A helical lysine, held between two antibody carboxylates in the starting model, was the most distinctive residue of this site on a bacterial ribosome-associated protein. Beside it lay an exposed glycine and leucine, with strands and loops completing the surface. All structures and binding effects described here came from computation rather than experiment.

Target sequence: MEKIIELKDEFIRLDQALKRGDLVQSGGHAKLLIQEGQVLVNGEVEYRRGKKLLAGDRISLNGQELLIK

Starting antibody Fv: VH: EVQLVQSGAEVKKPGASVKVSCKASGYSFNDKAIHWVRQAPGQGLEWIGGIVARYGITKYRQKFQGRVTMTADTSTSTVYMELSSLRSEDTAVYYCARYLFELLSPGGYTMNMVWGQGTLVTVSS VL: DVQVTQSPSSLSASVGDRVTITCRSSQSLEDEDGDISLSWYLHKPGKAPQLLIYEASNRTSGVPDRFSGSGSGTDFTLTISSLQPEDFATYYCMQFLQGKITFGQGTKVEIK

Co-folded model of the target and the binder:
């Protein structure tokens, strides 16, 4: 399943994108999953919850995907 | 309620391998990383490694690199840890564990750990 | 790799005593957002380890408020303000960075 996250500003933080896409229950939940290496950004594991995501970035968590537009 | 249930105790000879299973049960929205930790008699806790089951991504403590293999069967929610070339110092209780995230009302959260019951592996001549 | 060292390795104490255990990391456990990836565990023989403190200072559910954690950067402290009979156990600090975990060597708290 792919969800579209539309940017409101120049970027969105990884933890905020996961929350807005309903892939996590809170920022703290996102933090845990990111720190455990469960989140991929453009196919590679990302460990920084504050990773700035730009249009075109693709995020994967548990087989669900977000596309940033 | 999330529970981790491990396979039973094992007795092995030096040089053999052991494979311990850890089955997750209870309602969970995500398969999570499973970590393996052991404690030898009279010793502290020692992390062996972890696996992100969905992707098969593993990370091992360097000391176990080459002797440990972690695999997952996502269809049965079971993770396996196999340790080869066993020695007497591998005698330990082996635990699987995962984090549990809990929302609190209003607006907070807490974290906890779910641990398996432990599996005693004895390596003796 | 990150190394974590606890002090002391063991201590003897009486019920009611204040106990302080320290943990030192070979590198900062604080990320660019100020989040700290250090936890404290309690472990008794024959039982699974029990998480007490996550993110250096946050008690998990059901942990009495006599347990407190503090610290930043590379230096962290677990304090038990008034030791109870059930608190005689081995305590571990644990770091969690980039999918890897390191435990300290443990601090055994024994009855005097």
């Amino acid at each position: 399943m792919e969800k579209i996250i539309e940017l409101k500003d120049e970027f969105i933080r990884l933890d905020q994108a996961l929350k807005r896409g309903d892939l996590v229950q809170s920022g703290g939940h996102a933090k845990l999953l990111i720190q455990e290496g469960q989140v991929l950004v453009n196919g590679e594991v990302e460990y920084r919850r504050g990773k700035k995501l730009l249009a075109g970035d693709r995020i994967s968590l548990n087989g669900q995907e977000l596309l940033i537009k | 309620e999330v529970q981790l249930v491990q396979s039973g105790a094992e007795v092995k000879k030096p040089g053999a391998s052991v494979k311990v299973s850890c089955k997750a049960s209870g309602y969970s929205f995500n398969d999570k990383a499973i970590h393996w930790v052991r404690q030898a008699p009279g010793q502290g806790l020692e992390w062996i490694g972890g696996i992100v089951a969905r992707y098969g991504i593993t990370k091992y403590r360097q000391k176990f690199q080459g002797r440990v293999t972690m695999t997952a069967d996502t269809s049965t929610s079971t993770v396996y840890m196999e340790l080869s070339s066993l020695r007497s110092e591998d005698t330990a209780v082996y635990y699987c564990a995962r984090y549990l995230f809990e929302l609190l009302s209003p607006g907070g959260y807490t974290m906890n750990m779910v641990w398996g019951q432990g599996t005693l592996v004895t390596v003796s001549s | 790799d990150v190394q974590v060292t606890q002090s002391p390795s063991s201590l003897s104490a009486s019920v009611g005593d204040r106990v302080t255990i320290t943990c030192r990391s070979s590198q900062s456990l604080e990320d660019e957002d100020g989040d700290i990836s250090l936890s404290w565990y309690l472990h008794k023989p024959g039982k699974a380890p029990q998480l007490l403190i996550y993110e250096a200072s946050n008690r998990t559910s059901g942990v009495p408020d006599r347990f407190s954690g503090s610290g930043s950067g590379t230096d962290f402290t677990l304090t038990i303000s008034s030791l109870q009979p059930e608190d005689f156990a081995t305590y571990y600090c644990m770091q969690f960075l980039q999918g890897k975990i390191t435990f300290g060597q443990g601090t055994k708290v024994e009855i005097k």

Numbering is sequential along each chain. Antibody residues are marked VH or VL; unmarked residues belong to the target. The starting Fv was the first baseline.

## Variant 1

VH F101D lowered predicted affinity. The CDR-H3 phenylalanine had rested against the target helix at Gly28 and His29. Glycine leaves room for a ring to lie close to the backbone, and aspartate probably lost that fit while bringing a charge that is costly to bury. The variant could not be placed reliably, so its own contacts were unknown.

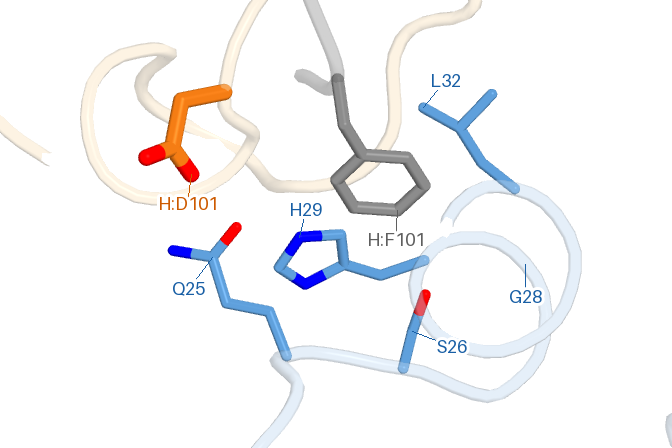
VH F101D laid onto the baseline pose, with the old side chain gray, the new one orange and target residues, including Gly28 and His29, blue. Dashes in these pictures mark polar contacts in a single prediction; a bond that most other predictions lack is treated as absent in the text.

## Variant 2

VH Y99V with VL E55P and G99A came out behind in the prediction. VH Tyr99 had covered Leu32, VL Glu55 had formed a salt bridge with Lys31, and VL Gly99 had shared a backbone hydrogen bond with Gln35. Valine has less reach and proline no charge, but no dependable pose emerged and the effects could not be separated.

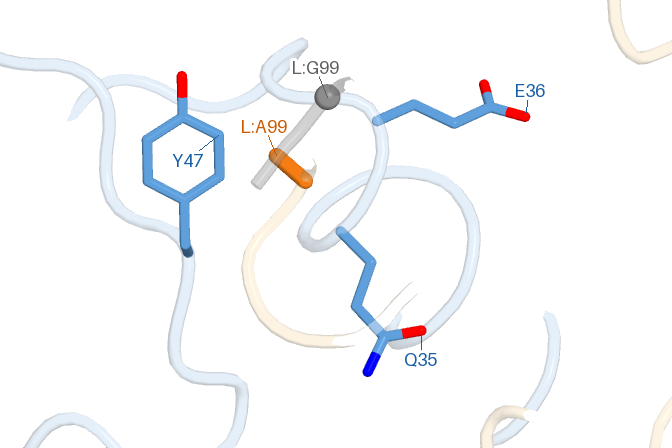
VL G99A with target Gln35, Glu36 and Tyr47.

## Variant 3

Predicted affinity was lower with VH D31R and Y55A. VH Asp31 had only grazed Gln38 and Asn62, whereas VH Tyr55 in CDR-H2 had lain on Leu40 and hydrogen-bonded to the Asn62 backbone. Removing the tyrosine seemed the likelier cause, though it was not tested alone and the pose was uncertain.

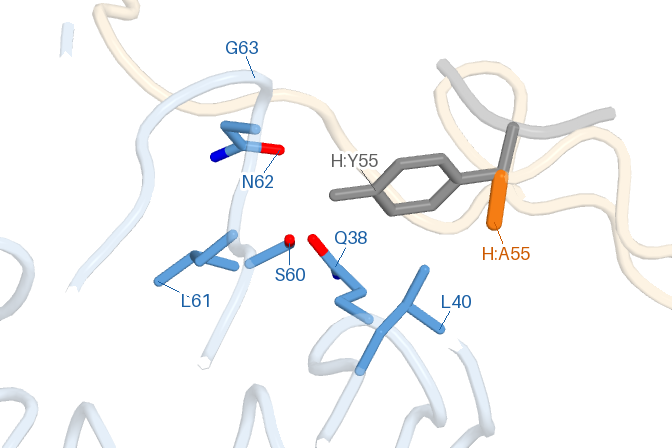
VH Y55A on the baseline pose, near target Leu40 and Asn62.

## Variant 4

VL D35I fell behind the baseline in the prediction. This CDR-L1 aspartate had made salt bridges to both Lys31 and Arg49. The new arrangement was unresolved, but a hydrocarbon side chain would presumably deprive both positive groups of a partner.

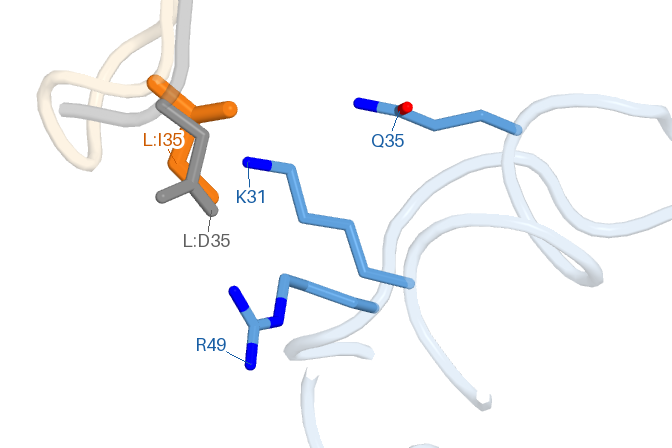
VL D35I on the baseline pose, near target Lys31 and Arg49.

## Variant 5

Combining VH F101Q and L103H with VL D35Y gave lower predicted affinity. Polar groups replaced the CDR-H3 side chains that had covered Gln25, Gly28 and His29, while a neutral ring replaced the acid facing Lys31 and Arg49. Either change could have hurt, and no trustworthy model distinguished them.

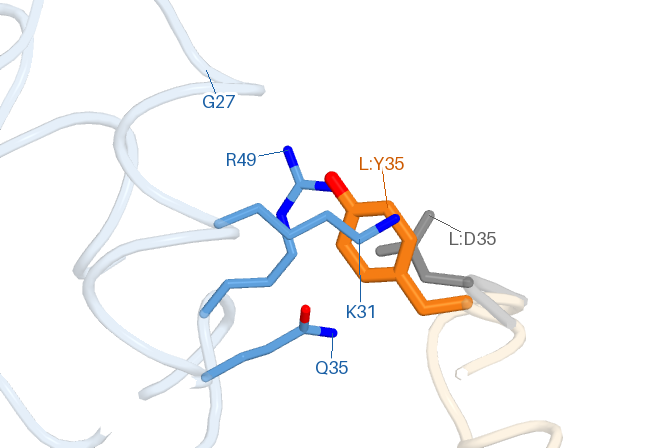
VL D35Y overlaid on the baseline pose, with target Lys31, Gln35 and Arg49.

## Variant 6

VL D35Q and F96K trailed in the prediction. Glutamine can hydrogen-bond but lacks the charge for the aspartate's salt bridges. In CDR-L3, VL Phe96 had leaned on Gln35 and Glu36; lysine might in principle pair with Glu36, but there was no reliable pose to support that.

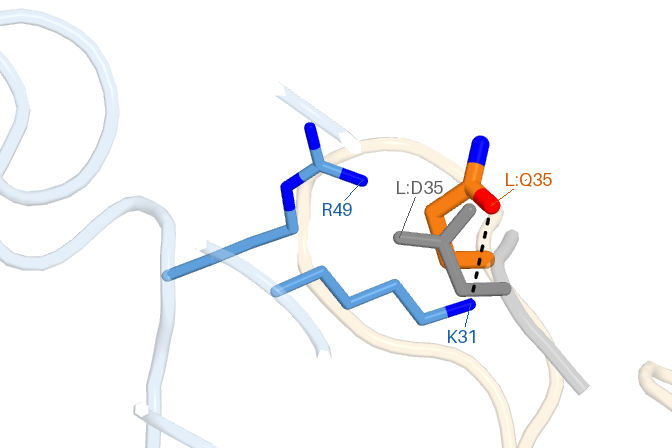
VL D35Q with target Lys31 and Arg49.

## Variant 7

With VH M111Y and VL D33F and E55Y, predicted affinity dropped. Aromatic rings replaced the acids paired with Arg13 and Lys31, and a bulkier side chain replaced the methionine on Leu32. Lost charge pairing and crowding were both plausible, although the geometry remained unsettled.

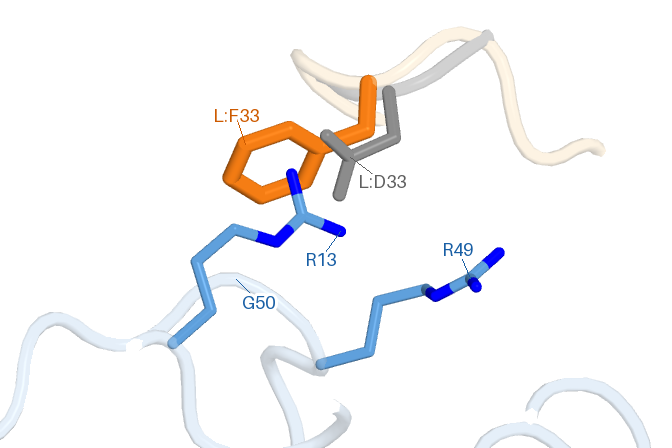
VL D33F with target Arg13, Arg49 and Gly50.

## Variant 8

The prediction put VH F101H with VL D31S behind the baseline. VL Asp31 had made no consistent target contact, which cast suspicion on the histidine. Being smaller and more polar than phenylalanine, it may have covered Gly28 and His29 less well, but without a firm pose an indirect VL effect remained possible.

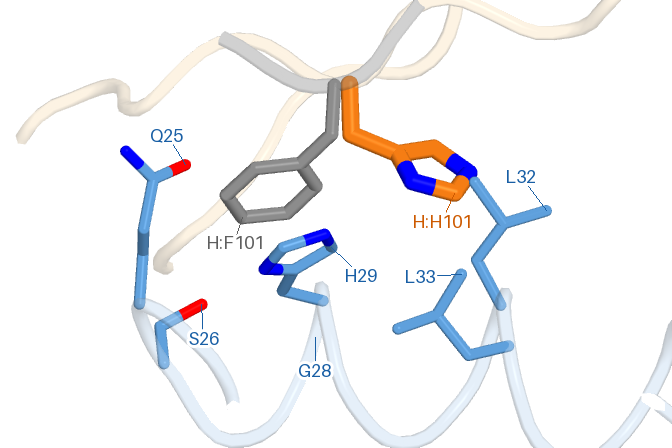
VH F101H on the baseline pose, near target Gly28, His29 and Leu32.

## Variant 9

VH Y55K with VL D35G and G99L reduced predicted affinity. The set removed the ring on Leu40 and the acid between Lys31 and Arg49, and added bulk where the VL backbone had met Gln35. The complex was not modelled with confidence, and no single cause stood out.

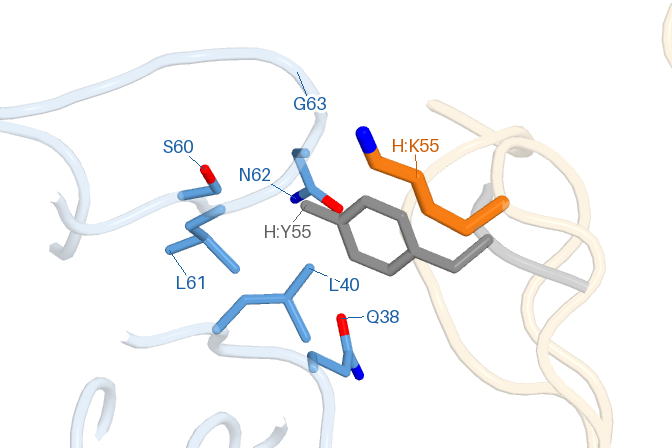
VH Y55K laid onto the baseline pose, with target Leu40, Ser60 and Asn62.

## Variant 10

VH A33Y and F101T with VL D35Q came out behind in the prediction. The small VH Ala33 had sat against Glu36, where tyrosine might not fit. Placement was uncertain, however, and losing the ring on Gly28 or the charge beside Lys31 could equally have explained the result.

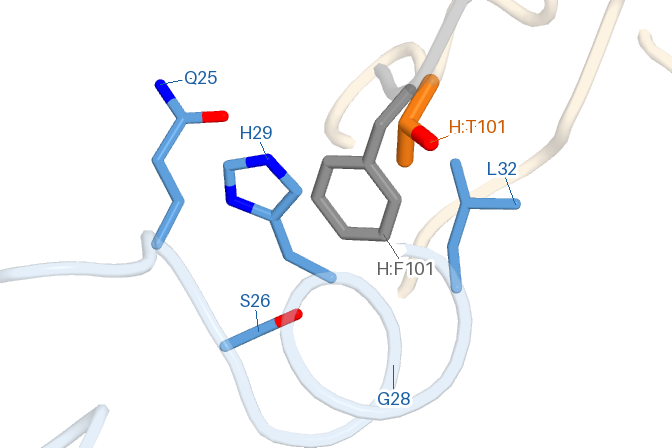
VH F101T on the baseline pose, beside target Gly28 and His29.

## Variant 11

Predicted affinity fell with VH L103P and VL F96R and Q98I. VH Leu103 had touched Gln25, VL Phe96 had covered Gln35 and Glu36, and VL Gln98 had met Tyr47 through packing and a backbone hydrogen bond. Proline may have distorted CDR-H3, or the CDR-L3 fit may have suffered; no convincing pose settled the matter.

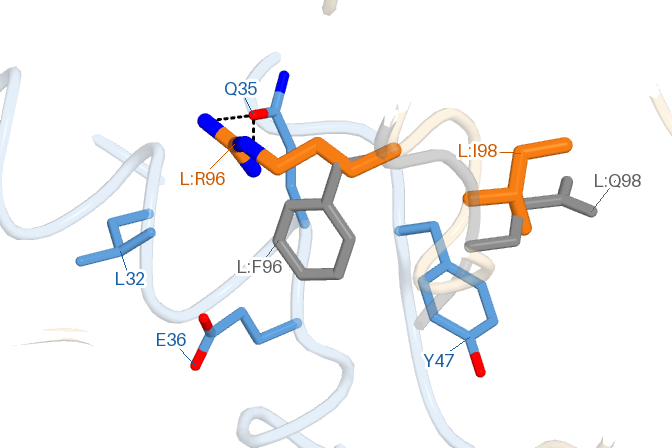
VL F96R and Q98I with target Gln35, Glu36 and Tyr47.

## Variant 12

VH R54Y gave far higher predicted affinity and became the baseline. The CDR-H2 arginine had lain against Asn62 and Gly63, hydrogen-bonding to the Asn62 backbone. Tyrosine kept the packing without that bond. Elsewhere, VH Tyr55 gained a hydrogen bond to Ser60 and VL Asp33 settled against Arg49, while VH Lys59 lost its hydrogen bond to Tyr47.

A flat, neutral ring probably suited this loop better than a flexible cation, and the distant changes suggested some reseating of the Fv.

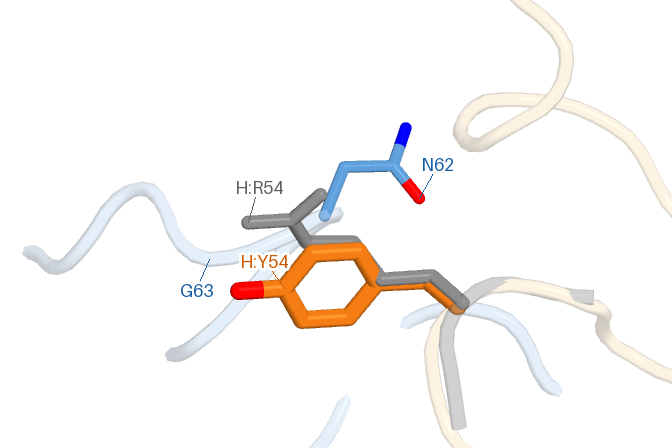
VH R54Y with target Asn62 and Gly63.

## Variant 13

VH V52Y, F101E and Y109G came out far behind the new baseline in the prediction. VH Phe101 had spanned Gln25, Gly28 and His29, with VH Tyr109 also on Gly28, so both rings over that glycine disappeared together. That probably uncovered the helix, while tyrosine in place of VH Val52 may have crowded Gln38. The pose was too uncertain to check either idea.

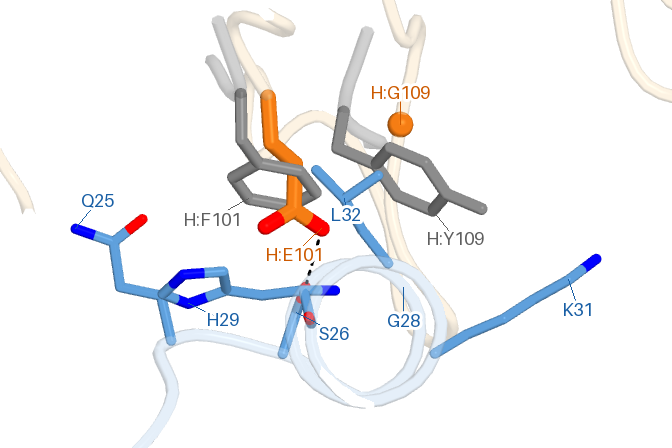
VH F101E and Y109G with target Gln25, Gly28 and His29.

## Variant 14

VH K32S and M111I raised predicted affinity, and both were carried forward. The CDR-H1 lysine had merely brushed Gln38, whereas serine hydrogen-bonded to Glu36. Isoleucine kept methionine's contact with Leu32, and the backbone of VH Asn30 gained a hydrogen bond to Asn62. The small serine may have let its loop sit closer, or the stiffer isoleucine may have packed at less cost; neither was tested alone.

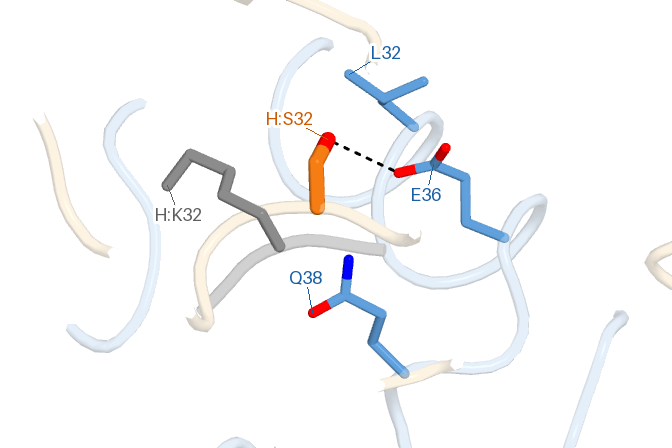
VH K32S with target Glu36 and Gln38.

## Variant 15

VH N30T and A53V with VL I101M came out ahead in the prediction and joined the baseline. The contacts did not explain why. VH Thr30 only skimmed Asn62, without the earlier backbone hydrogen bond, and VH Ser32 lost its bond to Glu36. The other two positions had no stable target contact before or after, so better packing within the antibody was one possibility.

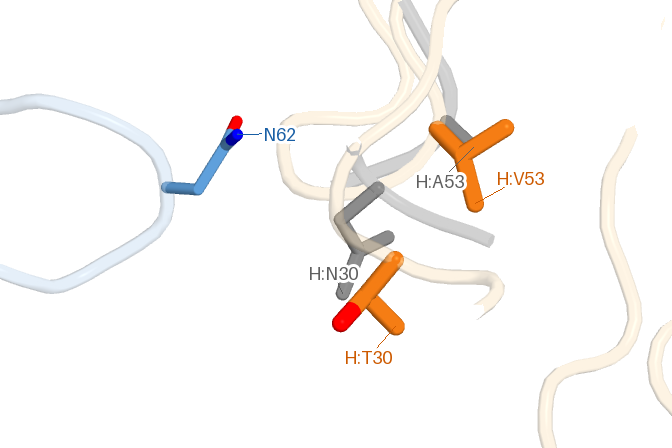
VH N30T and A53V with target Asn62.

## Variant 16

Predicted affinity was lower with VH V52S and Y55W plus VL S37D, so the baseline stood. VH Ser52 exchanged valine's packing on Gln38 for hydrogen bonds to Gln38 and the Gly37 backbone. VH Trp55 lay against Gln38, Leu40 and Ser60 and bonded to the Gln38 backbone, but lacked tyrosine's bonds to Ser60 and Asn62. VL Asp37 kept serine's bond to Gln35 and added a salt bridge to Lys31.

Further hydrogen bonds linked VH Asp31 to Gln38 and VH Tyr54 to Gly63, while VH Ile111 left Leu32 and VL Asp33 left Arg49. The new polar contacts may not have repaid the lost packing and the cost of shedding water, especially as Lys31 already had two acidic partners.

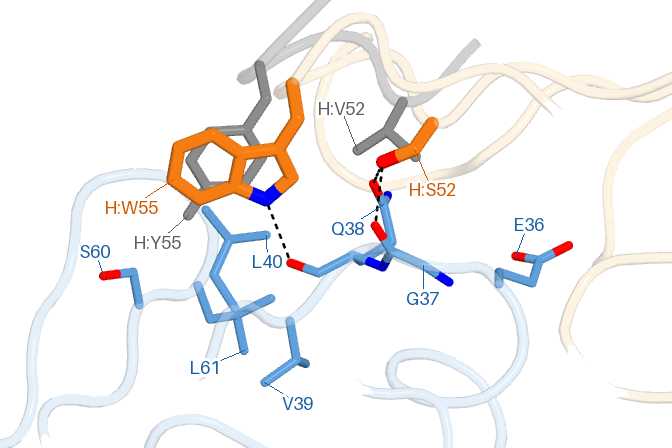
VH Y55W and V52S with target Gly37, Gln38, Leu40 and Ser60.

## The resulting design

Variant 15 was best overall, with far higher predicted affinity than the start and a confidently modelled interface. It carried VH N30T, K32S, A53V, R54Y and M111I, plus VL I101M.

Final sequence: VH: EVQLVQSGAEVKKPGASVKVSCKASGYSFTDSAIHWVRQAPGQGLEWIGGIVVYYGITKYRQKFQGRVTMTADTSTSTVYMELSSLRSEDTAVYYCARYLFELLSPGGYTINMVWGQGTLVTVSS VL: DVQVTQSPSSLSASVGDRVTITCRSSQSLEDEDGDISLSWYLHKPGKAPQLLIYEASNRTSGVPDRFSGSGSGTDFTLTISSLQPEDFATYYCMQFLQGKMTFGQGTKVEIK

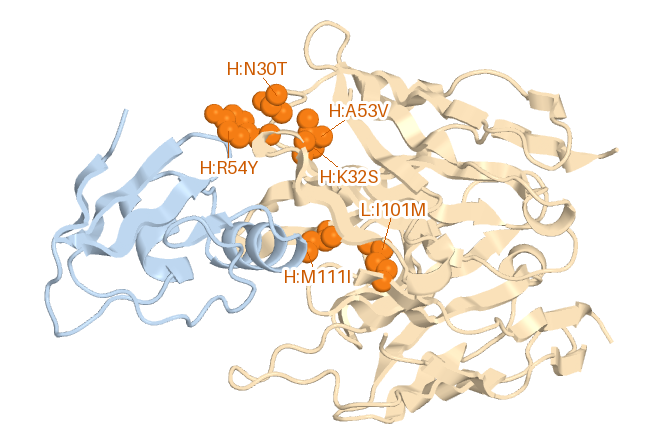
The final complex, with the target pale blue, the antibody pale orange and side chains that differ from the start as orange spheres.

## What the predictions favored

The predictions favored aromatic rings over the target's exposed glycines: VH Tyr54 on Asn62 and Gly63, and VH Phe101, accompanied by VH Tyr109, on Gly28. They also favored acids facing the basic patch, with VL Asp35 between Lys31 and Arg49, VL Glu55 at Lys31 and VL Asp33 at Arg13. Single substitutions supported VH Tyr54, VH Phe101 and VL Asp35; the other preferences rested on contacts and combined changes.

Between these anchors, the preferred design placed VH Tyr55 on Leu40 with hydrogen bonds to Ser60 and Asn62, VH Tyr99 and VH Ile111 on Leu32, and VL Phe96 across Gln35 and Glu36. It kept compact side chains at VH positions 32, 33 and 52, near Glu36 and Gln38. The results argued against neutralizing the VL acids, making the CDR-H3 rings small or polar, and trading established packing for extra hydrogen bonds.